The target is an HTH arsR-type domain-containing protein from Methanococcoides alaskense, possibly a single domain of it.

Target sequence: MSFLRKSGCRHILLQLLNNPGLNNKELSQAVGLSPSTISWNLNKLVEAGIIEREKTGRISKFTINDPSAIAELLICYKESFLDTLVDGFIEMWEFKNPK

Starting minibinder sequence: SRKERLERAMKKRVLAFRLMAAKSADKEDVDAFRDAFENDDLEAMKKAAEAILKDVSGNAELYYELFELFLTIKVAFKLRLAQ

Predicted structure:
């Protein structure tokens, strides 16, 4: 699951989960990366079979092949780190506001 | 169950988003985000998150962490509604 370690890939997939069918220009603007960087990440995701390119005229639009599976992977990514952060804050809150 | 795991993961990301945002964002914007989530109001959540991201835009690392957290929260919220 090498795409999970690349922030550019994660952001592209999150954008496509929220708005299916975005093109390269729209993704570049939404993610805040150059068009060439976006194109490189899109090609990697297409090569991995995670997304499909659909050409309509001169513009390619992208969709995720298995949106539910990709969404679950992204939602659970680094969950143990988030657990530690949240648990630490809950402990500090309980210390400051004892019952 | 898978639904319970996804719900827990979403709630943890919401709390992480609020805690990280509180470092630099206006309290009013963070409170609006909390209230919107508690009321299941996705449009209000999006508006509050946008305000938070503007508040922290001078800190690139914090901005991108909050941005990814919020995009992930939106996906989880929509997936919950689809289930």
């Amino acid at each position: 699951m090498s795409f999970l370690r690349k922030s550019g890939c994660r952001h592209i997939l999150l954008q496509l989960l929220n708005n299916p069918g975005l093109n390269n220009k729209e993704l570049s603007q939404a993610v805040g990366l150059s068009p060439s960087t976006i194109s490189w990440n899109l090609n990697k995701l297409v090569e991995a079979g995670i997304i499909e390119r659909e050409k309509t005229g001169r513009i390619s639009k992208f969709t995720i092949n298995d949106p539910s599976a990709i969404a679950e992977l992204l939602i659970c990514y680094k969950e143990s780190f988030l657990d530690t952060l949240v648990d630490g804050f809950i402990e500090m809150w309980e210390f400051k506001n004892p019952k | 169950s898978r639904k319970e795991r996804l719900e827990r993961a979403m709630k943890k990301r919401v709390l992480a988003f609020r805690l990280m945002a509180a470092k630099s964002a206006d309290k009013e914007d963070v409170d609006a985000f909390r209230d919107a989530f508690e009321n299941d109001d996705l449009e209000a959540m999006k508006k509050a998150a946008e305000a938070i991201l503007k508040d922290v835009s001078g800190n690139a690392e914090l901005y991108y962490e909050l941005f990814e957290l919020f995009l992930t929260i939106k996906v989880a919220f929509k997936l919950r509604l689809a289930q």

Every structure and binding outcome here is a computational prediction, not a measurement.

Step 1. What is mutating the binder's tyrosine 64 to alanine likely to do to binding?

Prediction: Likely enhance it. Tyr64, in helix 4, only grazes the target's His11, Val31 and Gly32, and alanine makes no lasting contact. The binder's Ala9 now meets the target's Ile75, so removing a little-used ring may let the binder settle better. This design becomes the baseline, the best so far, on which the next mutation is made.

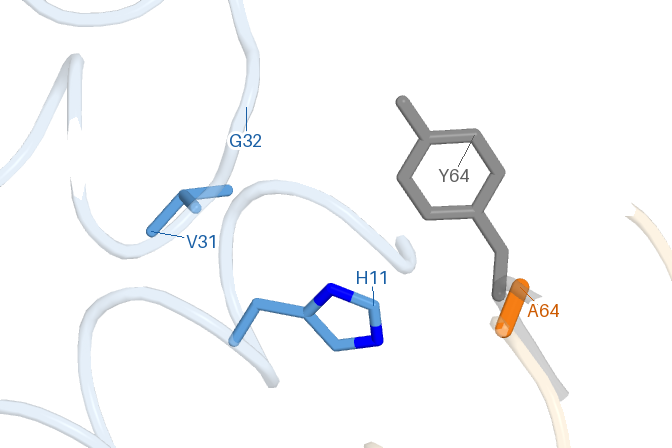
Tyrosine 64 to alanine, with the old side chain in gray, the new in orange, and the target's His11, Val31 and Gly32 in blue. Throughout, dashed lines are the polar contacts of just the one model drawn; the text goes by what most predictions agree on, which may be fewer bonds.

Step 2. After mutating arginine 2 to leucine and alanine 16 to valine, does binding go down?

Prediction: Yes, sharply, and the baseline stays. In helix 1, Arg2 forms a salt bridge with the target's Glu72, which uncharged leucine merely brushes. Ala16 skims the target's Val86, whereas valine presses against its Leu82. Lost charge pairing or crowding could be responsible, but the mutations cannot be judged separately.

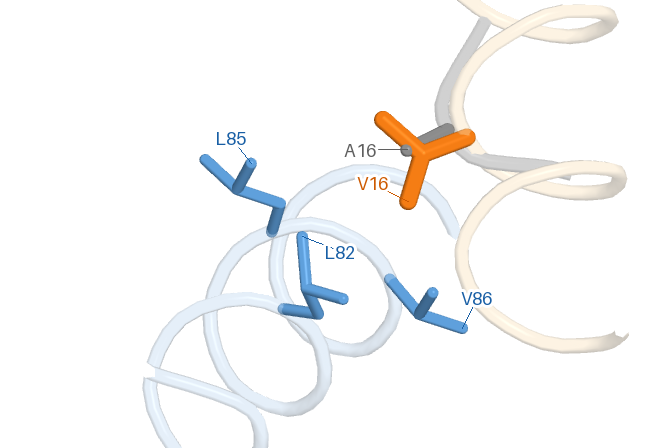
Alanine 16 to valine, with the target's Leu82, Leu85 and Val86.

Step 3. How does alanine 16 to phenylalanine, alone, change binding?

Prediction: It erodes binding severely, so Ala16 stays. Where alanine hardly reaches the target, the ring contacts its Leu82, Leu85, Val86 and Phe89. Although the chemistry matches, the bulk may prop helix 1 out of position, which would also fit the valine result.

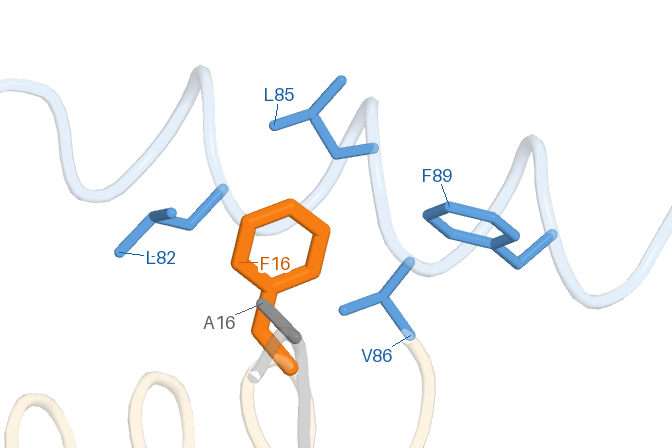
Alanine 16 to phenylalanine, with the target's Leu82, Leu85, Val86 and Phe89.

Step 4. With leucine 6 to phenylalanine, does the binder attach better?

Prediction: No, far less well, and the mutation is dropped. Leu6, in helix 1, rests against the target's Glu72 and Ile75, while phenylalanine keeps only Ile75. A flat, rigid ring may fit this spot poorly.

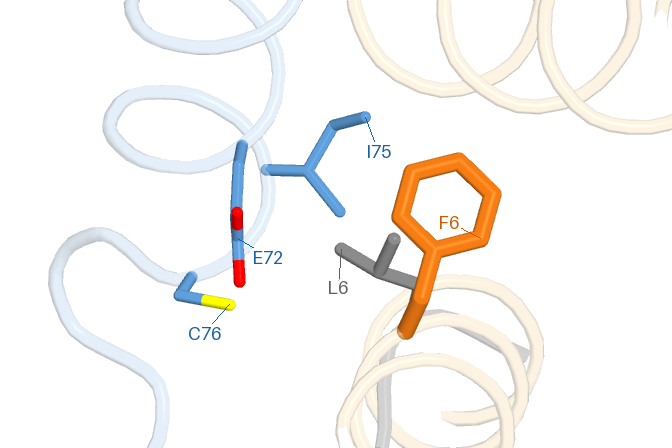
Leucine 6 to phenylalanine, with the target's Glu72, Ile75 and Cys76.

Step 5. What is lysine 12 to leucine likely to do to binding?

Prediction: Likely diminish it greatly, so Lys12 stays. From helix 1, the lysine forms salt bridges with the target's Glu79 and Asp83. Leucine still touches Asp83 but cannot pair with either charge, suggesting that this acidic patch needs a positive partner.

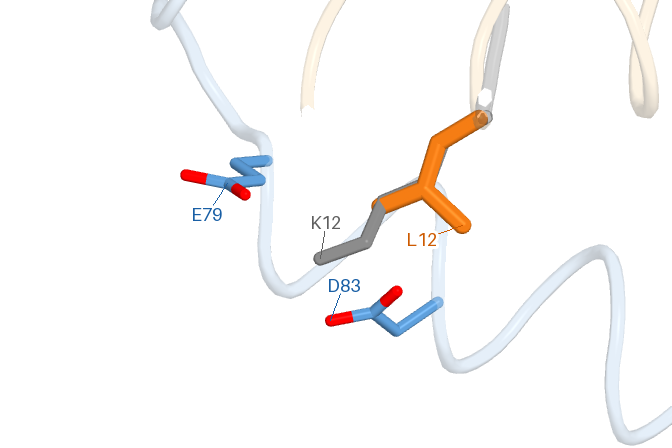
Lysine 12 to leucine, with the target's Glu79 and Asp83.

Step 6. After arginine 13 to asparagine, does binding go down?

Prediction: Yes, it does, and the baseline holds. Arg13, in helix 1, hydrogen-bonds to the target's backbone at Leu74, Ile75 and Tyr77 and leans on its Leu82. Asparagine retains only the bond to Ile75, and the binder's Glu68 loses its hydrogen bond to the target's His11. A short polar side chain probably fills this space poorly.

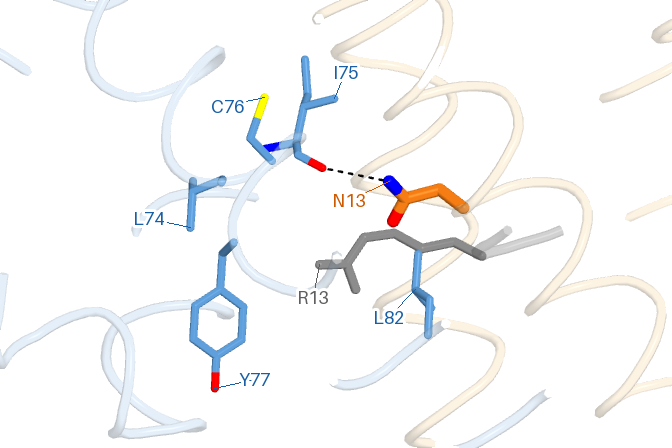
Arginine 13 to asparagine, with the target's Leu74, Ile75, Tyr77 and Leu82.

Step 7. How does lysine 74 to glutamine change binding?

Prediction: It boosts binding, giving a new baseline. Lys74, in helix 4, simply lies against the target's Asn18. Glutamine keeps that contact and adds a hydrogen bond, plausibly because its amide can both donate and accept. The binder's Lys12 also gains contact with the target's Leu82.

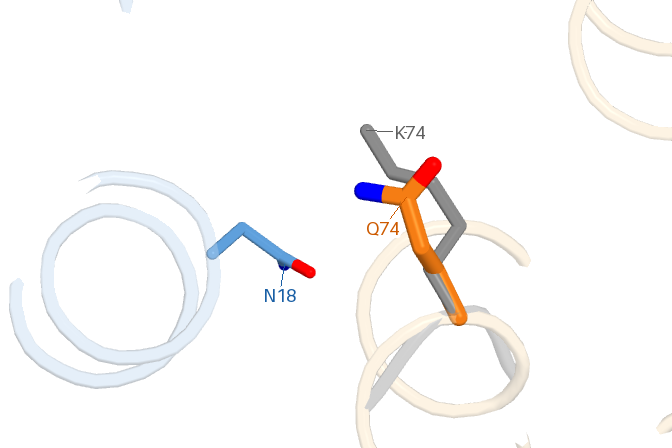
Lysine 74 to glutamine, with the target's Asn18.

Step 8. With aspartate 31 to asparagine, does the binder attach better?

Prediction: No, less well, so Asp31 stays. Neither side chain at this helix 2 position makes lasting contact with the target, so the contacts do not explain the decline.

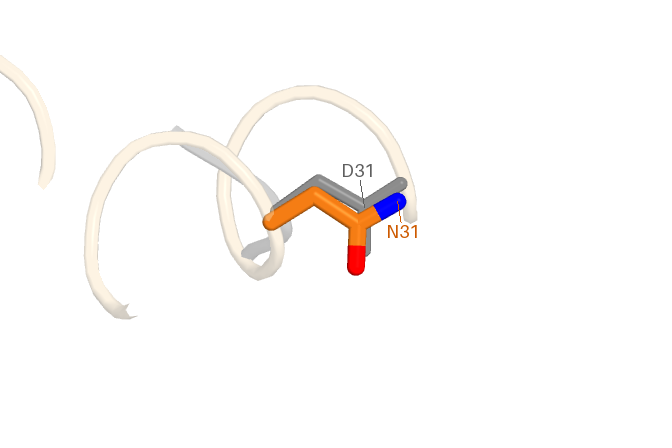
Aspartate 31 to asparagine, with no target residue near enough to draw.

Step 9. What is mutating the binder's lysine 78 to aspartate likely to do to binding?

Prediction: Likely diminish it, and the baseline is unchanged. Both side chains, in helix 4, only graze the target's Asn18. Farther away, the binder's Lys12 and Met20 lose hold of the target's Leu82 and Leu85, respectively, so the charge reversal may act indirectly.

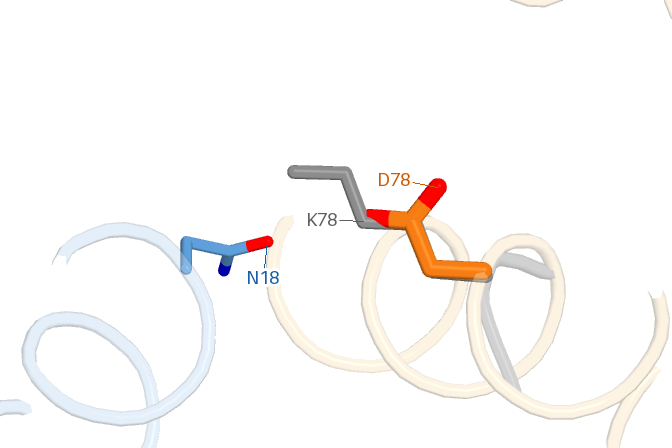
The binder's lysine 78 to aspartate, with the target's Asn18.

Step 10. After arginine 13 to tyrosine, does binding go down?

Prediction: No, it goes up, and this becomes the baseline. Tyrosine gives up arginine's hydrogen bonds to the target's backbone at Leu74 and Tyr77, keeps the one at Ile75 and adds one at Glu79. It also nestles among the target's Ile75, Lys78, Glu79 and Leu82, suggesting that nonpolar surface matters more here than charge.

Elsewhere, the binder's Met20, Lys23 and Leu62 reach the target's Val86, Trp93 and Phe89, respectively, while the start of helix 1 loses packing against the target's Glu72 and Cys76.

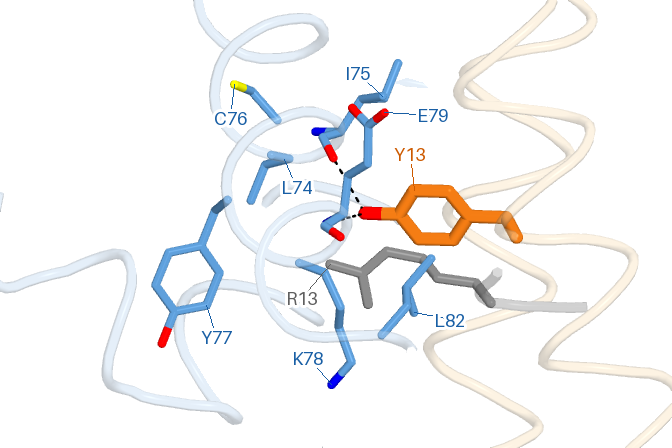
Arginine 13 to tyrosine, with the target's Leu74, Ile75, Tyr77, Lys78, Glu79 and Leu82.

Step 11. How does glutamate 68 to isoleucine change binding?

Prediction: It erodes binding severely, so Glu68 stays. This helix 4 glutamate forms salt bridges with the target's Arg10 and Lys78 and hydrogen-bonds to its His11. With isoleucine, the binder cannot be placed reliably on the target, probably because a nonpolar side chain leaves those groups without a partner.

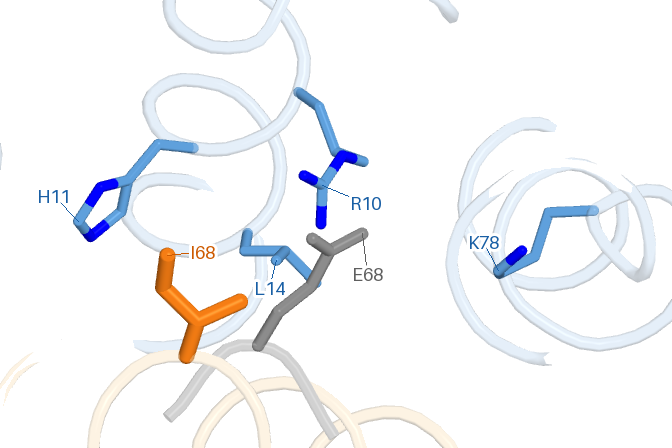
Glutamate 68 to isoleucine, with the target's Arg10, His11, Leu14 and Lys78.

Step 12. With leucine 79 to methionine, does the binder attach better?

Prediction: No, about as before, and the baseline keeps Leu79. In helix 4, leucine touches the target's Ser68, whereas methionine touches its Ala71. The binder's Ala76 also loses contact with the target's Ile75. This position seems to accept either nonpolar side chain.

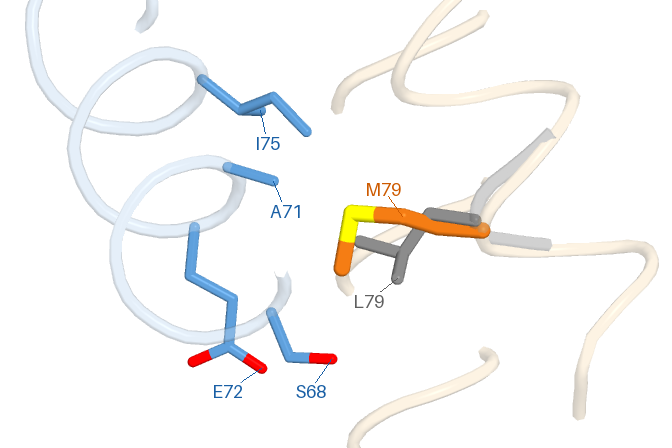
Leucine 79 to methionine, with the target's Ser68, Ala71, Glu72 and Ile75.

Step 13. What are tyrosine 13 to asparagine and methionine 20 to leucine likely to do to binding?

Prediction: Likely diminish it greatly, and neither is kept. In the baseline, Tyr13 fills the space around the target's Ile75 and Leu82, and Met20, farther along helix 1, meets its Val86 and Phe89. The double mutant yields no trustworthy binding arrangement. Asparagine is a suspect after step 6, but leucine's share is unknown.

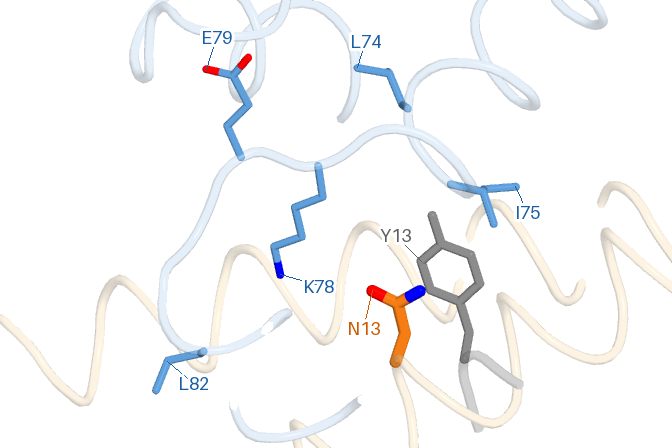
Tyrosine 13 to asparagine, with the target's Ile75, Lys78, Glu79 and Leu82.

Step 14. After tyrosine 13 to leucine and leucine 19 to tyrosine, does binding go down?

Prediction: No, it goes up, and both mutations enter the baseline. The binder shifts on the target. Leu13 lacks tyrosine's backbone hydrogen bonds and keeps only contact with the target's Lys78. Farther along helix 1, position 19 trades the target's Val86 for its Phe89 and Trp93, plausible partners for an aromatic ring.

The binder's Lys12 gains a salt bridge with the target's Asp83, and Ala16 meets the target's Leu82. Meanwhile, the binder's Met20 and Lys23 lose their contacts from the target's Val86 to Trp93. Neither mutation can be credited alone.

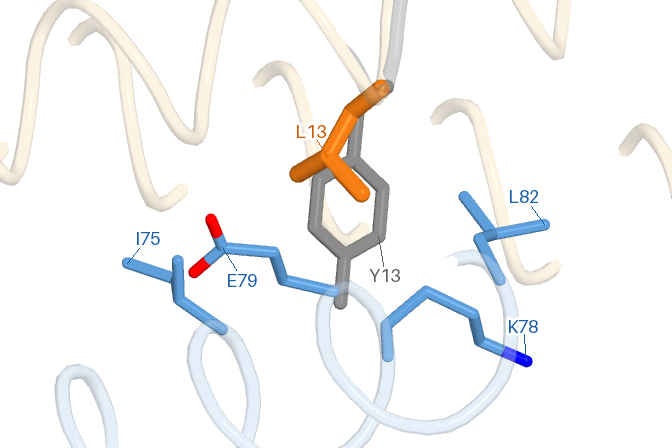
Tyrosine 13 to leucine, with the old binder overlaid on the new pose beside the target's Ile75, Lys78, Glu79 and Leu82.

Step 15. How does leucine 15 to phenylalanine change binding?

Prediction: It leaves binding roughly as is, and Leu15 stays. From helix 1, leucine lies against the target's Trp93 and Glu94, while phenylalanine finds no lasting partner. Those contacts appear dispensable.

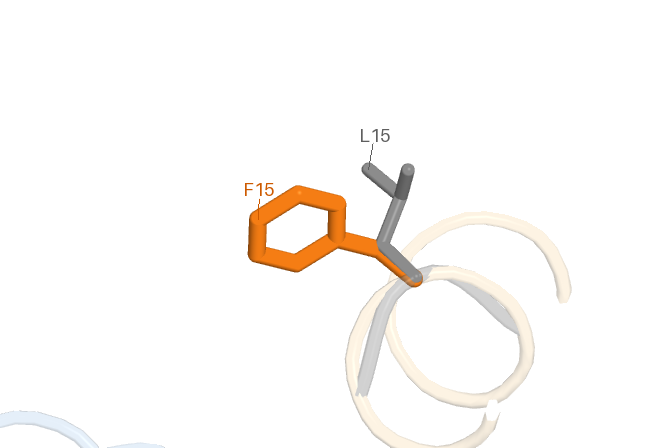
Leucine 15 to phenylalanine, with the old binder overlaid on the new pose and no target residue near enough to draw.

Step 16. With glutamate 68 to asparagine, does the binder attach better?

Prediction: No, less well, so Glu68 stays. Its salt bridges with the target's Arg10 and Lys78 give way to a hydrogen bond with that lysine. At the target's Asn18, the binder's Lys78 loses a hydrogen bond while Leu71 gains one involving the backbone. As with isoleucine, the missing negative charge is the likely cause.

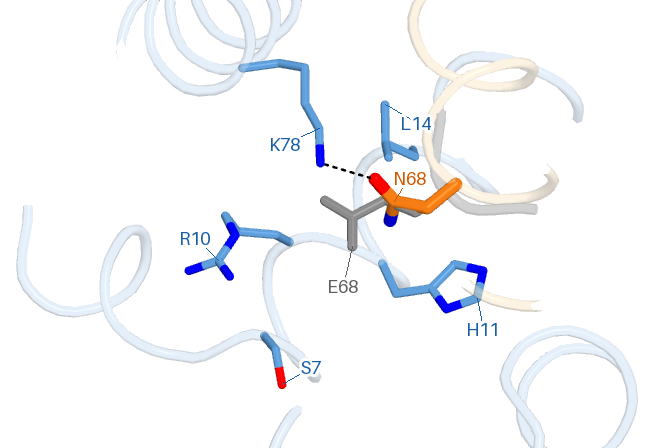
Glutamate 68 to asparagine, with the target's Arg10, His11 and Lys78.

The best design comes from step 14 and differs from the start by arginine 13 to leucine, leucine 19 to tyrosine, tyrosine 64 to alanine and lysine 74 to glutamine. It is predicted to bind far better than the start, and its interface is modelled with confidence.

Final sequence: SRKERLERAMKKLVLAFRYMAAKSADKEDVDAFRDAFENDDLEAMKKAAEAILKDVSGNAELYAELFELFLTIQVAFKLRLAQ

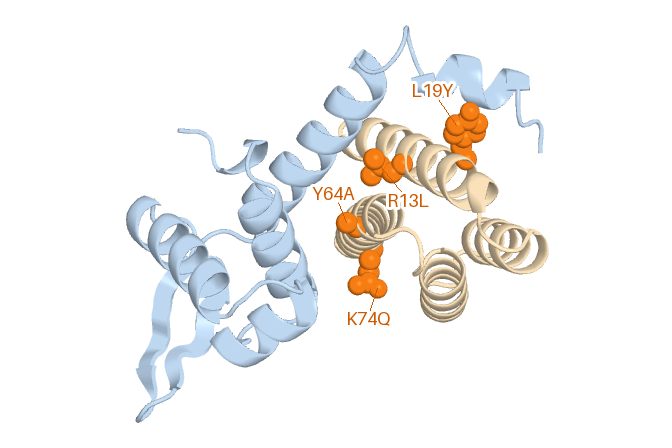
The final complex, with the target in pale blue, the binder in pale orange and side chains that differ from the start as orange spheres.

The predictions favor a binder that answers this target's charged patches through helices 1 and 4. That means a positive side chain at binder position 12 for the target's Glu79 and Asp83, and a negative one at 68 for its Arg10 and Lys78. The binder's Arg2 pairs with the target's Glu72, though it is never tested alone. At the target's Asn18, the predictions favor glutamine at binder position 74, with lysine retained at 78.

Nonpolar contacts complete the modelled interface, with the binder's Phe67, Leu71, Val75 and Ala76 covering the target's His11, Leu14, Leu17, Ala71 and Ile75. The predictions favor tyrosine at binder position 13, or better still leucine there together with Tyr19 facing the target's Phe89 and Trp93. They also favor keeping positions 16 and 64 small. They argue against phenylalanine at 6 or 16, asparagine at 13 or 31, aspartate at 78, and removing the charge at 12 or 68.